The target was a bacterial anaerobic sulfatase-maturating enzyme. Its site combined helix faces with neighbouring loops, mixing exposed hydrophobic side chains with polar and charged ones.

Target sequence: MTGSQVIDAEEDRHKLVVEYKDALQPADFYHNFKQRGIRSVQLIPYLEFDDRGDLTAASVTAELWGKFLIALFECWVRADISRISIELFDATLQKWCGSENPQPRRDCQACDWHRLCPHARQETPDSVLCAGYQAFYSYSAPHMRVMRDLIKQHRSPMELMTMLR

Starting minibinder, 77 residues: VIDFESITDLESLRKLLKKVERAAKKNPESKEIQNFLRAVRSQLRTFEEFGFEDLSNFKHIFDLMGGKPVYEEIAKQ

Predicted complex (target, then binder):
Amino acid sequence: MTGSQVIDAEEDRHKLVVEYKDALQPADFYHNFKQRGIRSVQLIPYLEFDDRGDLTAASVTAELWGKFLIALFECWVRADISRISIELFDATLQKWCGSENPQPRRDCQACDWHRLCPHARQETPDSVLCAGYQAFYSYSAPHMRVMRDLIKQHRSPMELMTMLR
Amino acid sequence: VIDFESITDLESLRKLLKKVERAAKKNPESKEIQNFLRAVRSQLRTFEEFGFEDLSNFKHIFDLMGGKPVYEEIAKQ
């Protein structure tokens, strides 16, 4: 294993680190991994903490992370539903299709999105990006509801791509 | 018998469709098999519409549509 990528051998999933400069150009980032033939992706935001436990300026901010995720979701939802696996998007759709509502952490009880959010059960380093994930869940909600409703009707969620043309 | 992990292209999806069609004909009152047939047809039609050749997320989508138990039932036939 070399470089910034780690391939999950069991599922052929590529772990792609998203640095600050990558997050500024989300469409280029998306098309780059797609052009490289990568079809199964886990997005990992680059976070760097100083000695005081604060994020450094090299880190992706919560606002930028939200904008990045939304822009990637626009690329994916229009062209690549079912063709490309993006872990966050797959997990979000799975949560929309399910009915589980496990108890969230105290900090997340007032969040409208705690049922969808993996950080609502266990704090992780990504929890500093909470506002970014909230923006993504809010933006994607109407698209996810259409996909859920299609799935309930035993129709492919890819039909949303036809609807968005 | 087709394993979901082996359904990675349009041809293998067409083979799955043929198996599901046979099972649906044998089981006209099974809501589960009829629903799975509808799902497979919808997926295939959309892949053909967009000209897709590979299926990176097929298993996940079919699991969400309740396909695994139905597929396992069909595979026994």

The binder's helix 2 ran along the target from H154 to R165, crossing M158 and M161. The loop after it met target R39, S82 and R83, and helix 3 rested against target D90, L93, Q94, C97 and I151. All structures and changes in binding were computed, not measured.

## Mutant 1

The swaps were A to E at position 39 and R to N at 45, in helix 2, and I to Q at 61, in helix 3. As a result, predicted affinity fell far below that of the start.

Binder A39 had made a backbone hydrogen bond to target H154, R45 had formed a salt bridge with target E159, and I61 had leaned on target S82 and P157. These contacts vanished as the binder took a different pose, with E39 pairing with target R145 and Q61 bonding to target Y139 and H143.

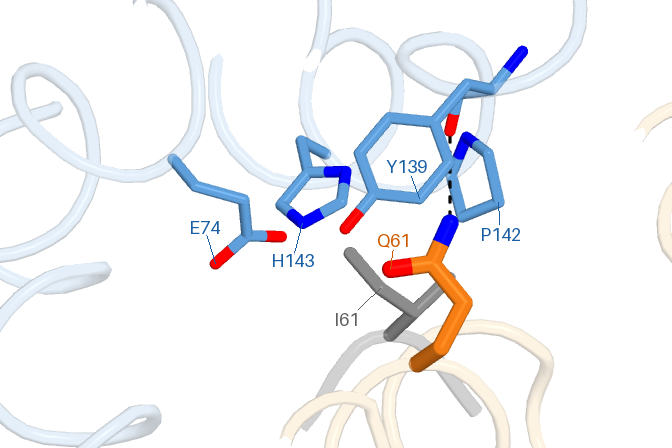
I to Q at binder position 61 near target Y139 and H143, with the old binder laid onto the new pose (old side chain gray, new orange, target blue). Throughout, dashed lines are the polar contacts of just the one model drawn; the text follows the consensus of the predictions, so the two can differ.

## Mutant 2

This mutant combined Q to R at position 43, F to E at 50, L to F at 55 and L to M at 64. Its predicted affinity was severely compromised relative to the start.

No reliable complex emerged. Binder F50 had lain against target M161 and R165, and Q43 had hydrogen-bonded to target S82 and S156. Charges may have suited neither spot, though no swap could be blamed individually.

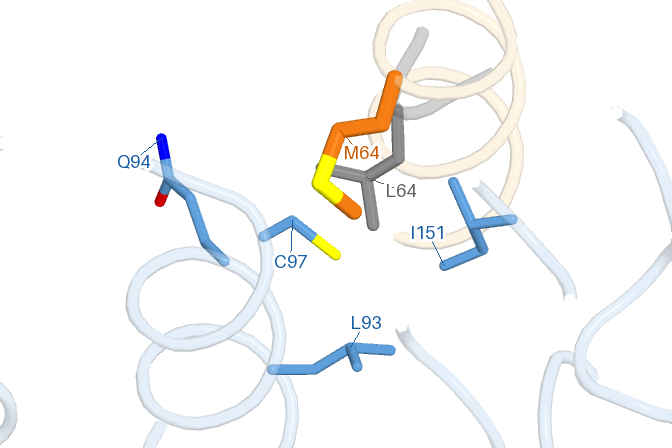
L to M at binder position 64, with target L93, Q94, C97 and I151.

## Mutant 3

Adding E to H at position 49, N to M at 57, I to H at 61 and L to I at 64 to the start was expected to make binding much weaker.

The pose shifted, and hydrogen bonds from binder position 49 to target T162 and from 57 to target D90 disappeared. Binder I64, branched closer to the backbone than leucine, no longer reached target C97 or I151.

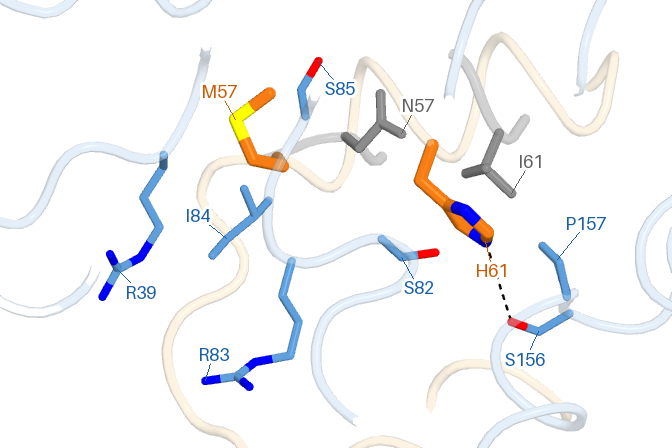
N to M at binder position 57 and I to H at 61, with target R39, S82, S85 and P157.

## Mutant 4

After A to L at position 39, D to E at 54, H to W at 60 and I to M at 61, predicted affinity held near the starting level.

Binder L39 kept its backbone bond to target H154 and spread onto R155 and S156. Binder W60 reached target L93 but gave up a hydrogen bond to D90, while M61 lost target S82. Gains and losses may have cancelled, and the start remained the running best.

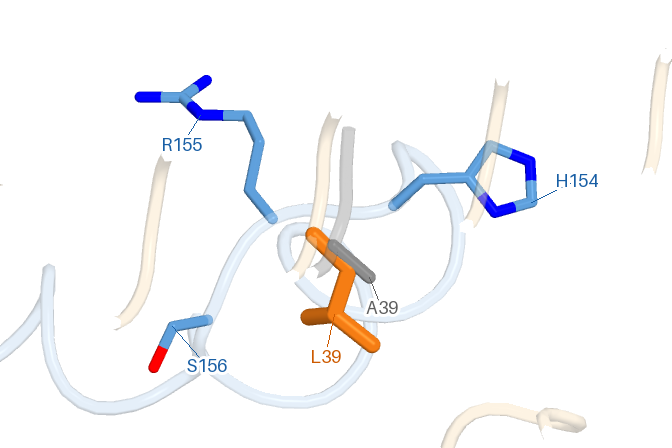
A to L at binder position 39, with target H154, R155 and S156.

## Mutant 5

For the lone swap T to V at position 46, in helix 2, predicted affinity was greatly improved, making this the running best.

Threonine had rested on target M158, and valine covered both M158 and E159. Valine has nearly the same shape, with a methyl replacing the hydroxyl, so it probably avoided the cost of burying a polar group against methionine. Elsewhere, binder F50 gained contact with target T162, and binder D54 formed a salt bridge with target R83.

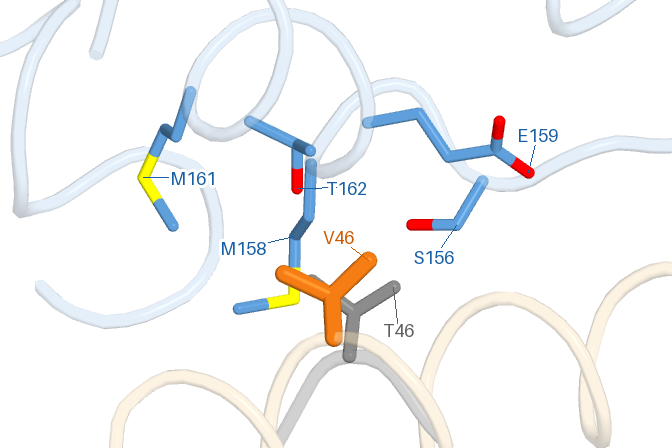
T to V at binder position 46, with target M158, E159, M161 and T162.

## Mutant 6

Introducing F to D at position 50, in helix 2, was expected to weaken binding greatly relative to the running best.

The ring had covered target M161, T162 and R165. With aspartate, the binder could not be placed with confidence. A short, charged side chain presumably could not replace that broad nonpolar surface, even with an arginine nearby.

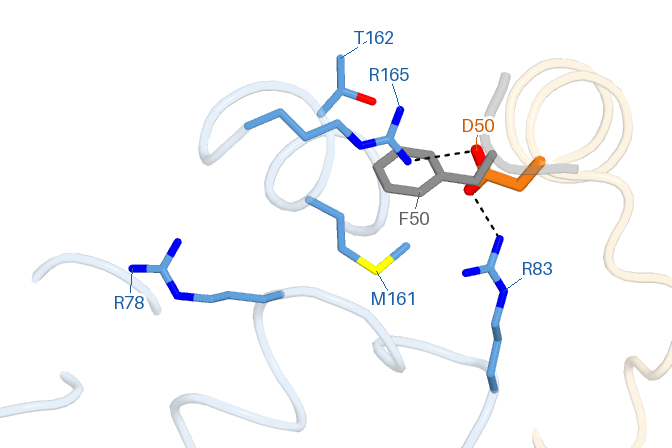
F to D at binder position 50, with target M161, T162 and R165.

## Mutant 7

As a result of Q to I at position 43, in helix 2, and the loop swaps E to D at 53 and S to A at 56, predicted affinity decreased.

Binder I43 still touched target S156, but lacked glutamine's hydrogen bonds to S82 and S156 and its contact with M158. Binder D53 had no steady partner, and A56 stayed against target R39. Lost polar groups may have mattered, but this mutant could not show which.

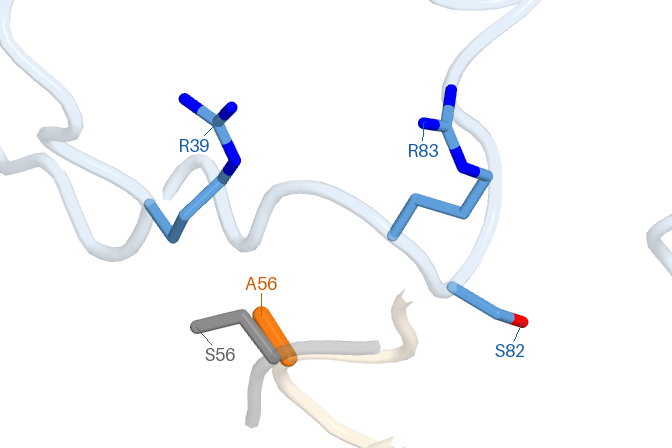
S to A at binder position 56, with target R39, S82 and R83.

## Mutant 8

With F to V at position 52, in the loop, modelled affinity was compromised.

Phenylalanine had spanned target R83, M158 and M161, whereas valine reached only R83. The pose shifted, and binder Q43 lost its bond to target S82. Valine branches next to the backbone and may have constrained the loop, so lost packing was not necessarily the cause.

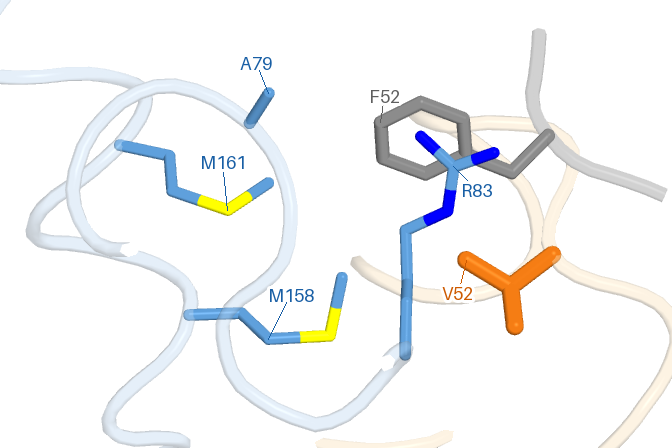
F to V at binder position 52, with target R83, M158 and M161.

## Mutant 9

Together, N to D at position 35, V to P at 46, F to D at 58 and I to L at 61 were predicted to make binding far weaker.

The complex had no dependable arrangement. Proline lacks the backbone hydrogen that helices use for bonding, so it may have distorted helix 2 where binder V46 had met target M158 and E159. The other swaps could also have contributed.

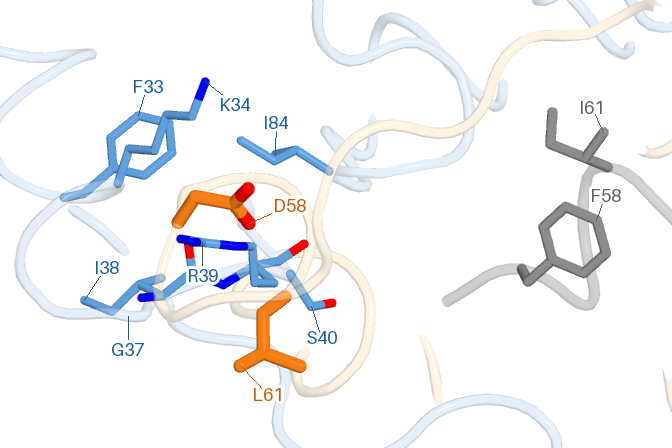
I to L at binder position 61 and F to D at 58, laid onto the earlier design's pose, with target F33, R39 and I84.

## Mutant 10

The swaps were F to I at position 4, Q to I at 43, E to D at 53 and H to F at 60. Predicted affinity increased, and all four joined V46 in the running best.

In helix 3, H60 had only grazed the target, whereas F60 settled against target D90 and Q94. Binder I43 lay on target S156 and M158, while I4 and D53 had no steady partners. Since the swaps at 43 and 53 also appeared in mutant 7, better packing at 60 was a plausible, unproven explanation.

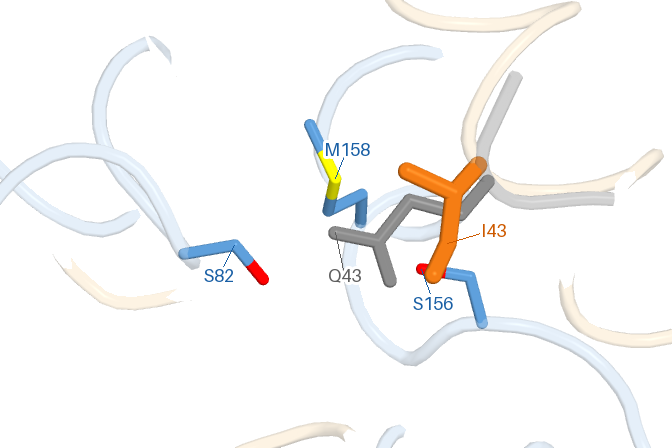
Q to I at binder position 43, with target S82, S156 and M158.

## Mutant 11

For N to Q at position 35, I to S at 43, N to W at 57 and F to Q at 58, computed affinity was badly compromised.

Binder Q35 preserved the bond to target H154, but the pose moved and the other three positions lost touch with the target. Serine was probably too small to cover target M158, and tryptophan did not reproduce the hydrogen bonds from binder N57 to target S82 and D90.

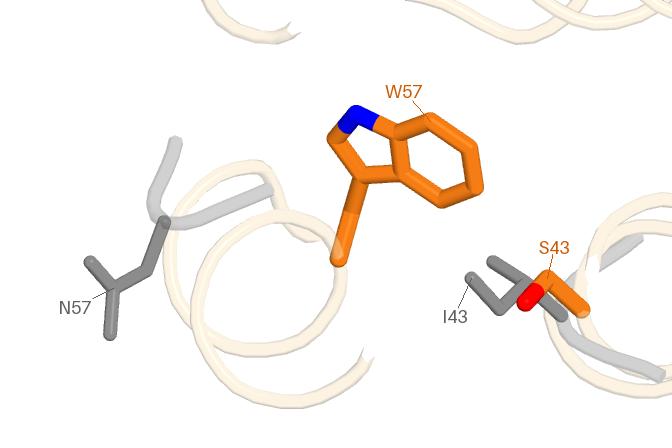
N to W at binder position 57 and I to S at 43, with the old binder laid onto the new pose.

## Mutant 12

Adding R to T at position 38, F to Y at 47, D to E at 54 and F to Y at 60 was expected to leave binding about the same. None was kept.

Binder Y60, with its added hydroxyl, hydrogen-bonded to target D90 and touched S82, I84 and S85. However, binder position 54 lost its salt bridges to target R39 and R83, and I43 lost target S156. These changes may have balanced out.

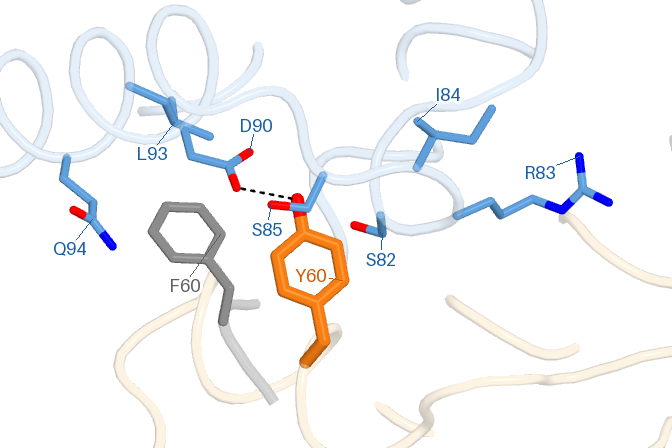
F to Y at binder position 60, with target S82, I84, S85 and D90.

## Mutant 13

As a result of E to K at position 5, D to R at 54 and F to L at 60, predicted affinity rose, and this became the running best.

Binder L60 kept the contacts with target D90 and Q94, so a ring seemed unnecessary there. Binder K5 had no steady partner. Binder R54 traded salt bridges for a seemingly unfavorable approach to the positive target R39. Perhaps in compensation, binder D53 now paired with R39, and binder F52 regained target M158 and M161.

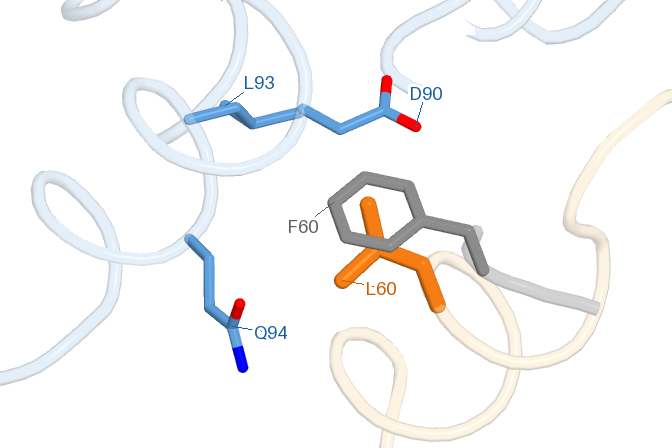
F to L at binder position 60, with target D90, L93 and Q94.

## Mutant 14

This mutant carried F to N at position 52, D to E at 53 and R to I at 54 in the loop, plus P to G at 69 in helix 4. Its predicted affinity was heavily compromised.

Binder N52 lost the packing against target R83, M158 and M161, and E53 lost the salt bridge to target R39 despite keeping its charge. Binder I54 only brushed target R83, and position 69 had no steady contact before or after. The combined swaps may have unsettled the loop.

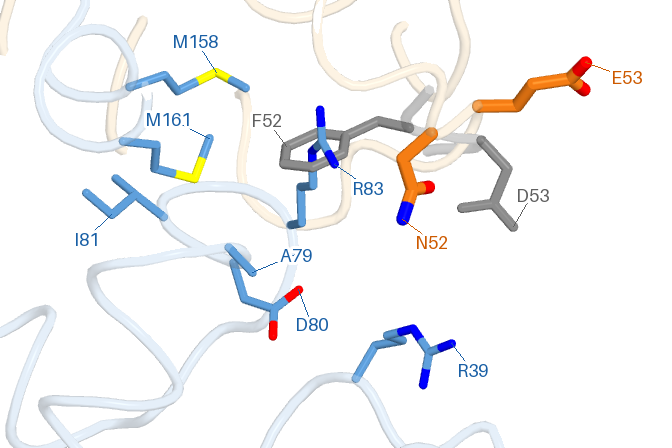
F to N at binder position 52 and D to E at 53, with target R39, R83, M158 and M161.

## Mutant 15

Combining R to F at position 38, A to L at 39, F to Y at 52 and S to Q at 56 was expected to make binding much weaker.

No trustworthy pose was available to explain it. Binder S56 had fitted closely against target R39, S82 and I84, where glutamine may have been too long. Leucine at 39 had been tolerated in mutant 4, making it a less likely cause.

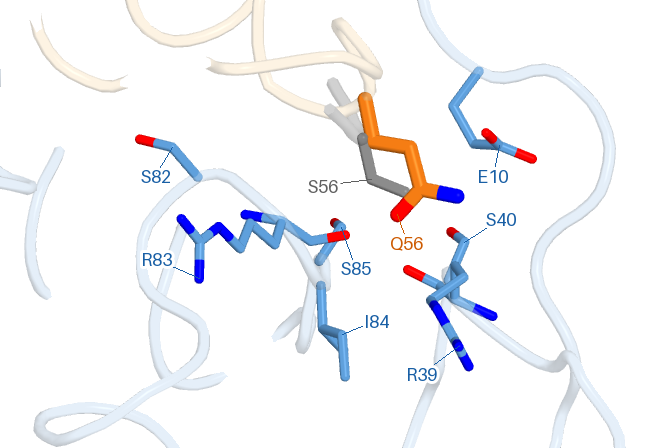
S to Q at binder position 56, with target R39, S82 and I84.

## Mutant 16

As a result of S to A at position 56 alone, predicted affinity dropped below that of the running best.

In the loop, alanine kept the backbone bond to target S82 and touched I84 and S85, but lost the hydrogen bond to the backbone of target R39. This suggested that serine's hydroxyl was useful, and that its removal may also have hurt mutant 7, although the bond was not seen at that stage.

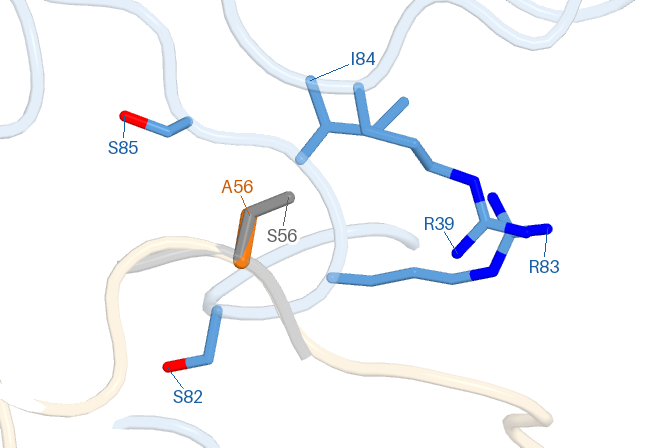
S to A at binder position 56, with target R39, S82, I84 and S85.

## Mutant 17

For F to G at position 52, predicted affinity was essentially unaltered, and the running best kept phenylalanine.

Glycine gave up the contacts with target R83, M158 and M161, while binder D53 gained a salt bridge to R83. The ring therefore appeared dispensable. Flexible glycine may have let the loop adjust in a way that valine, in an earlier background, could not.

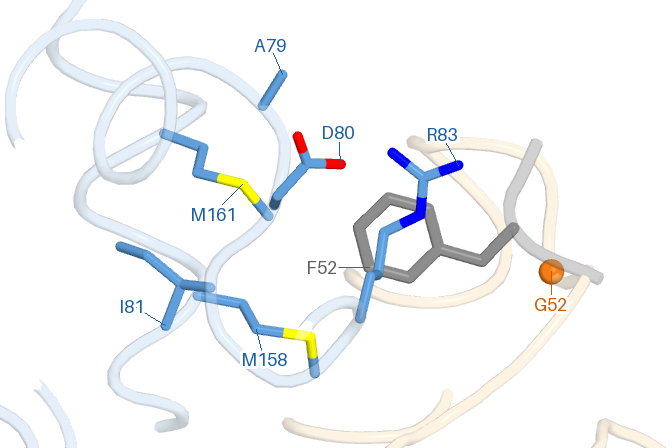
F to G at binder position 52, with target R83, M158 and M161.

## The final design

Mutant 13 was the overall best, with a confidently modelled interface and far stronger predicted binding than the start. It carried F to I at position 4, E to K at 5, Q to I at 43, T to V at 46, E to D at 53, D to R at 54 and H to L at 60.

Final sequence: VIDIKSITDLESLRKLLKKVERAAKKNPESKEIQNFLRAVRSILRVFEEFGFDRLSNFKLIFDLMGGKPVYEEIAKQ

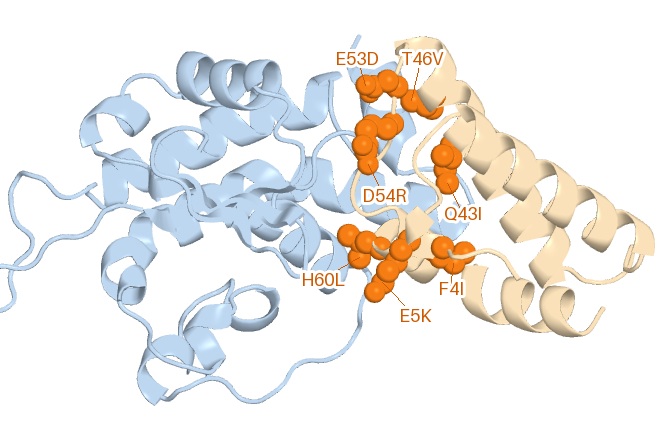
The final complex, with the target pale blue, the binder pale orange and side chains that differ from the start as orange spheres.

In helix 2, the predictions favored a nonpolar face over target M158 and M161. Single swaps supported valine at binder position 46 and phenylalanine at 50, whereas isoleucine at 43 was tested only alongside other swaps. Polar contacts bordered this face, with binder N35 meeting target H154, S42 and R45 meeting target E159, and E49 meeting target T162 and R165.

In the loop, they favored a small hydrogen-bonding serine at 56. Less directly, they supported binder D53 beside target R39 and N57 beside target D90. In helix 3, the preferred design placed nonpolar side chains at 60, 61 and 64, against target D90 and Q94, P157, and the patch of L93, C97 and I151, respectively.

The predictions disfavored threonine at binder position 46, aspartate at 50, alanine at 56 and valine at 52, although glycine was tolerated at 52. Proline within helix 2, bulky residues at 56 or 57 and polar ones at 61 also looked worth avoiding, though that evidence came only from combined swaps.